Side-chain swaps in a minibinder against a Thalassobium oxidoreductase

The target is a putative membrane-associated oxidoreductase from Thalassobium sp. R2A62, possibly a single domain of it.

Target sequence: MSDAGTPDRITVGDGVVPEAATPDCEIRASLIRALLLDPDSPLHDKGLRLRGAWITGILDLQGSQYDQDITLSNCRIFEPMLMINARLRGLHLSSCHARGISANNAQFVGSLYLRSGTMVEGEISTRQCSYLWRSANL

Starting minibinder sequence: GIKFFSSIKKDIIELLKEAKKEGLTETNFKPKLPDHTNYEAKYAVDEDGNILLKVRDLDDPDGEYIIWMLDDDDEDGLVIVGSN

Folding the sequences together gives this model.
Amino acid sequence: MSDAGTPDRITVGDGVVPEAATPDCEIRASLIRALLLDPDSPLHDKGLRLRGAWITGILDLQGSQYDQDITLSNCRIFEPMLMINARLRGLHLSSCHARGISANNAQFVGSLYLRSGTMVEGEISTRQCSYLWRSANL
Amino acid sequence: GIKFFSSIKKDIIELLKEAKKEGLTETNFKPKLPDHTNYEAKYAVDEDGNILLKVRDLDDPDGEYIIWMLDDDDEDGLVIVGSN
Repeated sequence: MSDAGTPDRITVGDGVVPEAATPDCEIRASLIRALLLDPDSPLHDKGLRLRGAWITGILDLQGSQYDQDITLSNCRIFEPMLMINARLRGLHLSSCHARGISANNAQFVGSLYLRSGTMVEGEISTRQCSYLWRSANL
Repeated sequence: GIKFFSSIKKDIIELLKEAKKEGLTETNFKPKLPDHTNYEAKYAVDEDGNILLKVRDLDDPDGEYIIWMLDDDDEDGLVIVGSN
């Protein structure tokens, strides 16, 4: 796959929420982690924008830093996403089916966005998480 | 955290939509979650005037509120904007 014209969105399979793990839509979370953290990553400078993936394995970003947005659309995410102590910009889930989000002590420059019918069937935990662009009158 | 987010999501959205439409008054300031008695909810207002809903699991003695706001770009969307 050429990186010279890398699109800002990566679509796998037919781009809809996958109903089965097939070779054209299955993506291991460890690959996603490598794409986010490798300094020579081929990702577009707008960040990871992935559509239609059947994501397997734990997406483990604990203690890591990623300075662009992470956008998952029409994805099935079968293990919790771990962002404990991470420094992230924004996490955008659109029409996703997820099992959990653990972001205790994380720092978001943006926010966590759960859009277009996104479901999280497990726990969302954000104990002592901070959101640098937002302030709430609390 | 929030366990079973999928079971309470609609209630969070409807509470925020109602408060945005009606405004918060002395008679409607307390959100009602009759089918989710294991959660406590409170309205809040940020410095920009946005109405927020703080939700906490009462069964978690160390639990903090997760603070929700409607996503202006998606009528079925929520944004987490804080925790305390």

All the structures and outcomes here are computed predictions, not experimental measurements.

1. We begin with I80L, which is predicted to impair binding. In the starting design, our current lead, I80 sits in the binder's fourth strand, making backbone hydrogen bonds to target S111 and L112 and resting against L112 and Y131. With leucine, the complex cannot be placed reliably. Isoleucine's branch near the backbone may suit both the strand and this greasy patch.

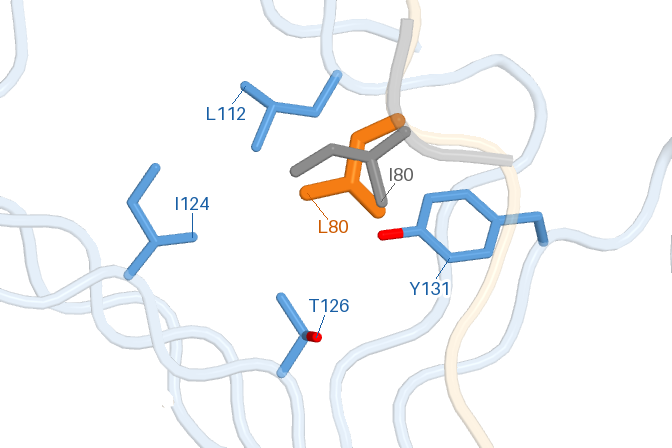
I80L beside target L112, I124, T126 and Y131, with the old side chain gray, the new one orange and target residues blue. In every panel, a dashed line is a polar contact in that particular model; some don't hold up in repeat predictions, and the text doesn't count them.

2. The swap D74K is predicted to weaken binding. From a binder loop, D74 lies against target R115 and hydrogen-bonds to the backbone and side chain of S116. The mutant has no dependable binding arrangement, plausibly because lysine cannot accept those bonds and brings positive charge next to an arginine.

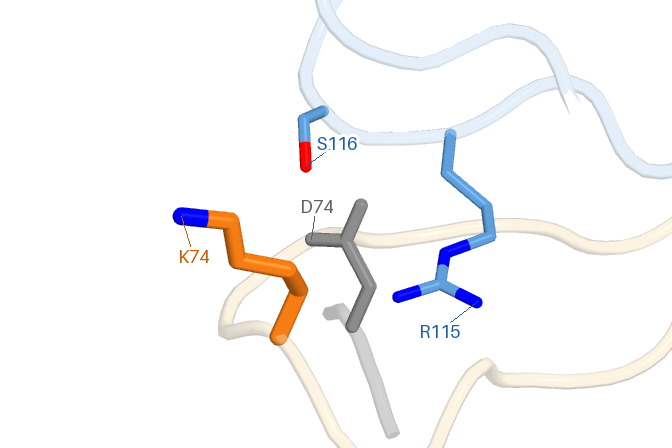
D74K with target R115 and S116.

3. E47I is predicted to be harmless. The binder's loop glutamate hydrogen-bonds to target S135, whereas isoleucine makes no lasting contact. That bond appears dispensable, but the swap gains nothing and is not kept.

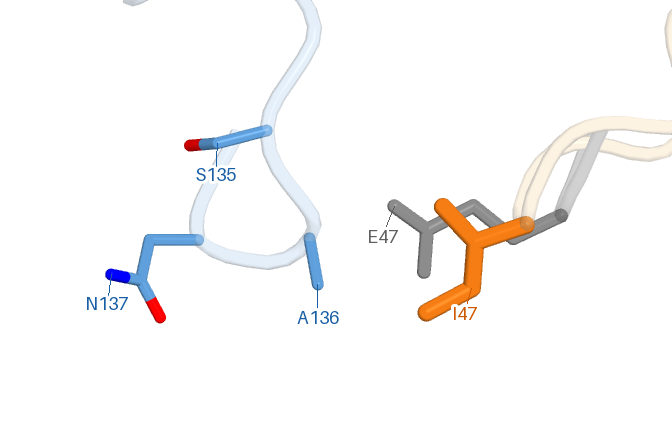
E47I with target S135, A136 and N137.

4. With G77L, the mutant ranks worse. G77, in the loop just before the binder's fourth strand, only grazes target L114 and R115, yet leucine leaves the docking uncertain. Lost contacts hardly explain this; the loop may need glycine's small size or backbone freedom.

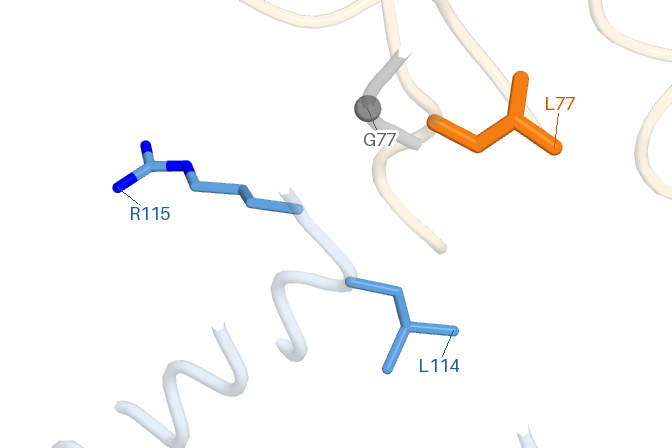
G77L overlaid on the lead's pose, with target L114 and R115.

5. D71F is predicted to be harmful. The binder's loop residue D71 nestles against target R115 and forms a salt bridge with it. Phenylalanine cannot pair charges, and no clear complex emerges. Together with D74K, this suggests that R115 favors acidic neighbors.

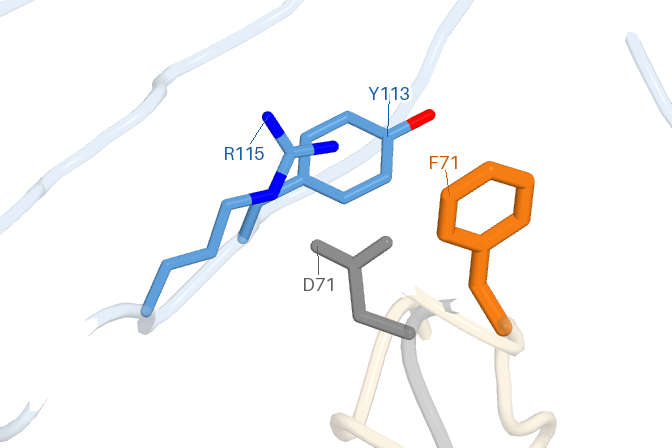
D71F with target Y113 and R115.

6. The mutant S6M is predicted to bind more weakly. S6, in the binder's first helix, hydrogen-bonds to target E121 and to the backbone of V120. With methionine, the binder's placement becomes unreliable, perhaps because this spot needs a side chain that readily forms hydrogen bonds.

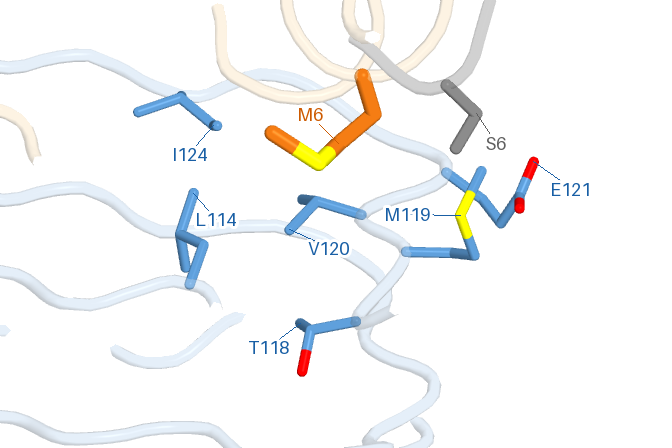
S6M overlaid on the lead's pose, with target L114, T118, M119, V120, E121 and I124.

7. For E64S, predicted binding is about unchanged. The binder's loop glutamate leans on target R127 and hydrogen-bonds to the backbone of Q128. The shorter serine just brushes R127, while binder S83 gains packing against target T126. The glutamate's contacts seem expendable, though it stays in the lead.

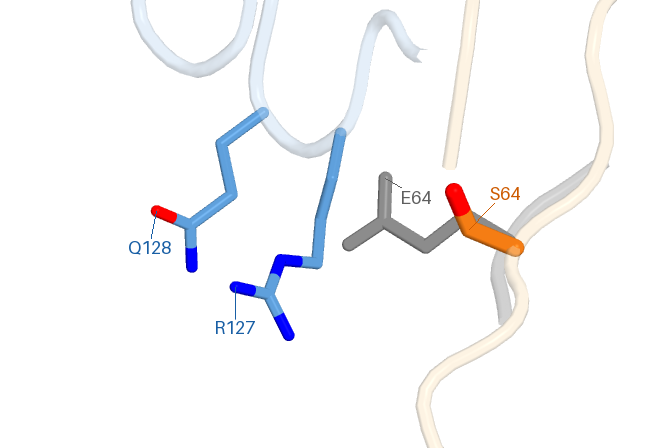
E64S with target R127 and Q128.

8. F5M is predicted to impair binding. From the binder's first helix, F5 fits against a hydrophobic cluster formed by target L114, V120 and I124. Methionine is also hydrophobic, but gives no trustworthy complex. A broad, rigid ring probably fills this site better than a flexible chain does.

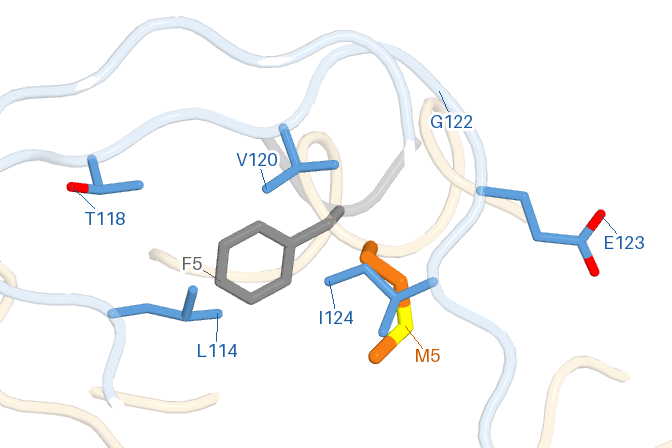
F5M overlaid on the lead's pose, with target L114, T118, V120, G122, E123 and I124.

9. K3R ranks about level with the lead. In the binder's opening loop, either basic side chain lies along target E123. Elsewhere, binder S6 loses its hydrogen bond to target E121, and binder D71 its packing against R115, with little apparent cost. The starting design remains the current lead.

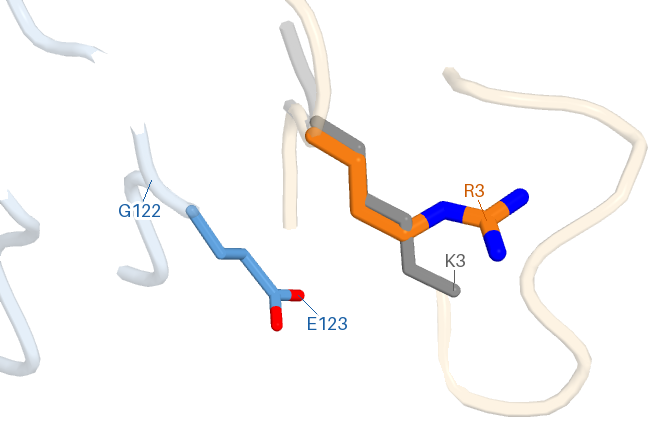
K3R with target G122 and E123.

10. S83N is predicted to strengthen binding. Serine, in the binder's fourth strand, hydrogen-bonds to the backbone and side chain of target T126. Asparagine keeps these bonds, packs against T126, and adds hydrogen bonds to Y131 and the backbone of C129. Its longer amide, both donor and acceptor, seems well suited to spanning this polar loop. This mutant becomes the current lead.

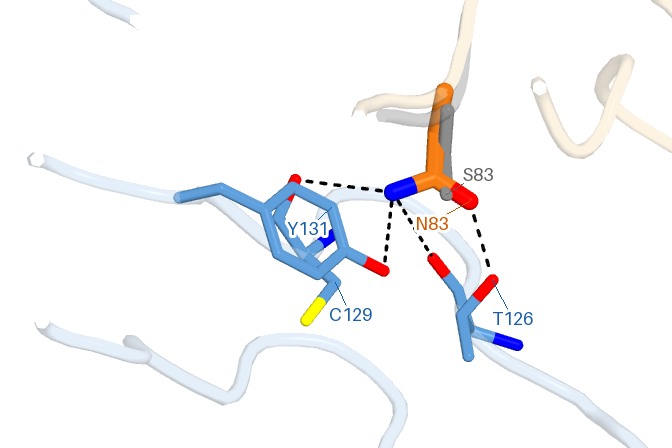
S83N with target T126, C129 and Y131.

11. With S6E, the mutant is predicted to bind much more tightly. In the current lead, the helix residue S6 touches target M119 and hydrogen-bonds to the backbone of V120. Glutamate retains both and extends the packing to V120 and E121. Nearby, binder K3 and F5 gain backbone hydrogen bonds with target E123 and G122, respectively, while binder G1 loses its bond to E123. Since methionine ranks worse here, length alone is an unlikely explanation; reach combined with a polar tip may seat this end of the binder better. The lead now carries S6E+S83N.

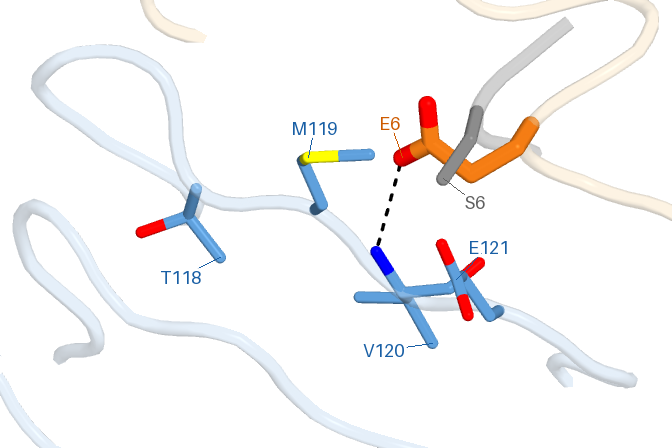
S6E with target T118, M119, V120 and E121.

12. F4N is predicted to be helpful. Before and after, this binder loop residue only skims target G122, so its own contacts do not explain the gain. Next door, however, binder K3 forms a salt bridge with target E123. Asparagine may favor a loop shape that lines up those charges. The current lead becomes F4N+S6E+S83N.

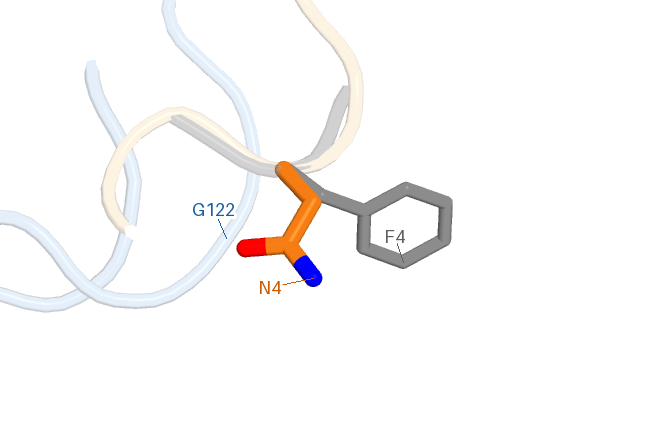
F4N with target G122.

13. The swap W68L ranks worse. Tryptophan reaches from the binder's third strand to target L114, while leucine makes no persistent contact. Binder I80 also shifts its packing from target Y131 to I124, and binder E6 trades packing on target V120 for a backbone hydrogen bond. Binder D60 no longer sits close to the like-charged target E123, but this does not rescue the mutant. The large ring probably helps hold the hydrophobic center together.

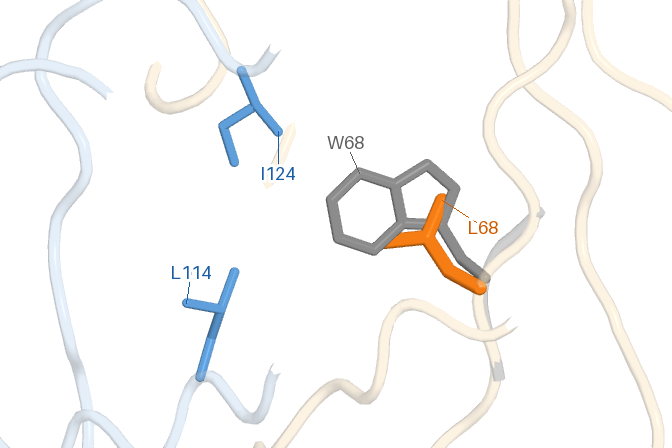
W68L with target L114 and I124.

14. M69E is predicted to leave binding much the same. Methionine, in the binder's third strand, has only a glancing contact with target R134, and glutamate turns that into a salt bridge. Meanwhile, the bridges from binder K3 to target E123 and from binder D60 to target R127 disappear. The gain and losses may cancel, and the lead stands.

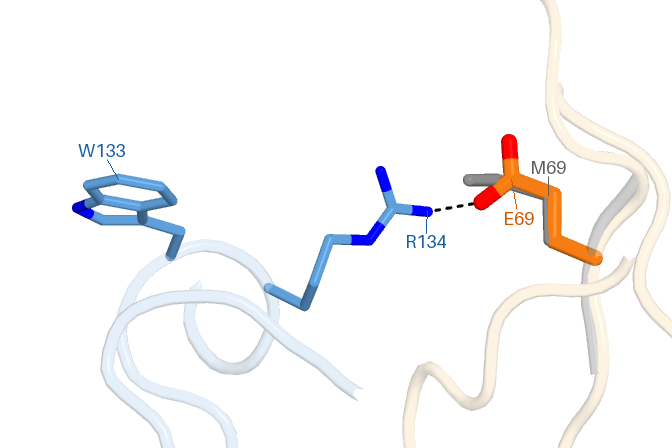
M69E with target W133 and R134.

15. At the same position, M69Q is predicted to be neutral. Glutamine replaces methionine's faint contact with a hydrogen bond to target R134. Neither a charged nor an uncharged partner helps from here, perhaps because water serves the arginine about as well. Methionine stays.

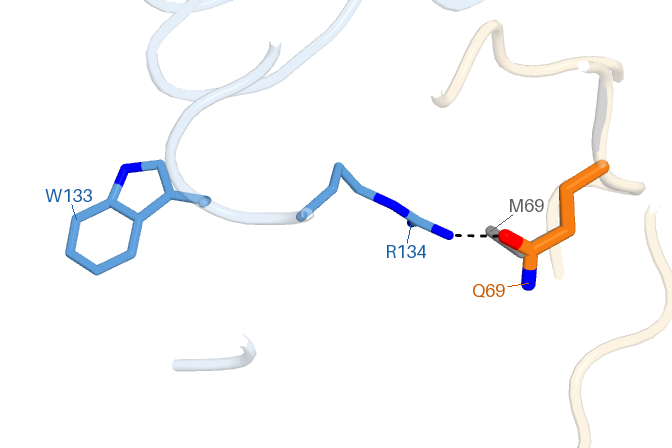
M69Q with target W133 and R134.

16. I2L makes little difference to predicted binding. Either residue in the binder's opening loop forms a backbone hydrogen bond with target I124, although the mutant loses the neighboring one between binder K3 and target E123. A contact made through the backbone plausibly tolerates a similar side chain. The lead keeps isoleucine.

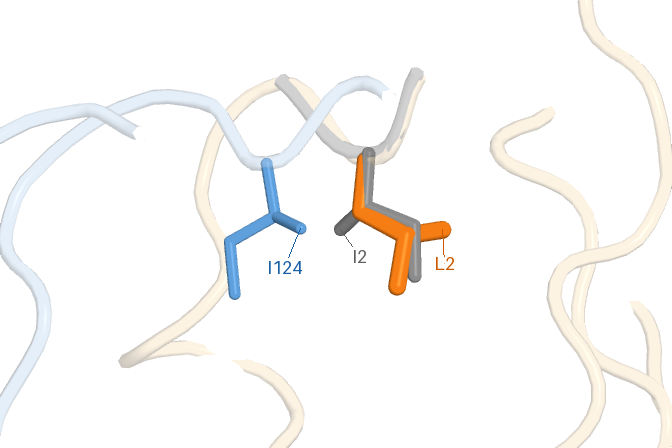
I2L with target I124.

17. F5N is predicted to weaken binding severely. In the current lead, this helix phenylalanine covers target L114, V120 and I124 and makes a backbone hydrogen bond with G122. With asparagine, no convincing complex is found. A small polar amide is presumably an even poorer match for this greasy cluster than methionine is.

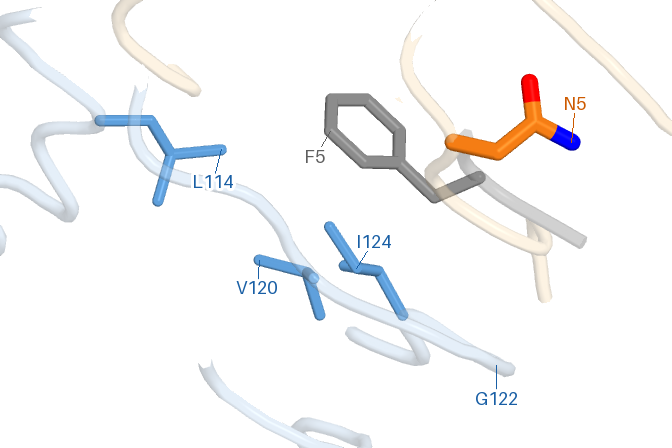
F5N overlaid on the lead's pose, with target L114, V120, G122 and I124.

The best design overall is F4N+S6E+S83N. It ranks far better than the starting design, and its interface is predicted with confidence.

Final minibinder sequence: GIKNFESIKKDIIELLKEAKKEGLTETNFKPKLPDHTNYEAKYAVDEDGNILLKVRDLDDPDGEYIIWMLDDDDEDGLVIVGNN

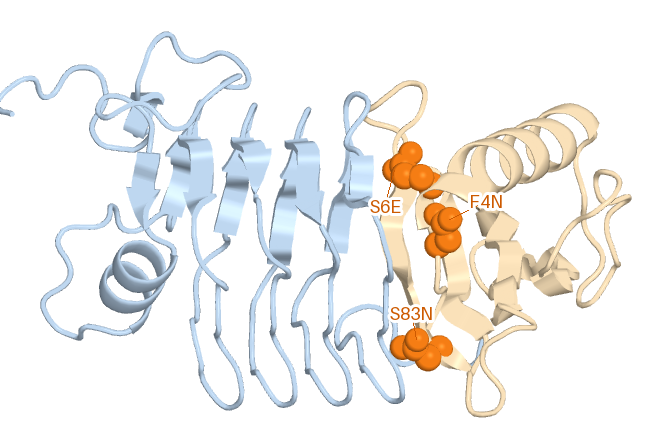
The whole final complex, with the target pale blue, the binder pale orange and the side chains that differ from the start as orange spheres.

So what does this target want? The predictions favor a hydrophobic center, with aromatic rings at binder positions 5 and 68 meeting target L114, and F5 also covering V120 and I124. Beside it, binder L78 and I80 pair their backbones with the target strand at L114 and L112, with isoleucine preferred over leucine at 80 and glycine over leucine at 77.

Around that center, the predictions favor polar side chains that fit their surroundings. On the binder, that means glutamate at 6 against target M119 to E121, asparagine at 83 for the target's T126 to C129 loop, and aspartates at 71 and 74 facing target R115 and S116. Asparagine at 4 is favored too, possibly because it helps binder K3 meet target E123.

The changes to avoid, by these predictions, are replacing the central rings with smaller or more flexible side chains, adding bulk at 77, putting methionine at 6, and removing the acids near target R115. The swaps tried at binder positions 2, 3, 47, 64 and 69 matter little, so a new hydrogen bond or salt bridge does not by itself mean tighter predicted binding.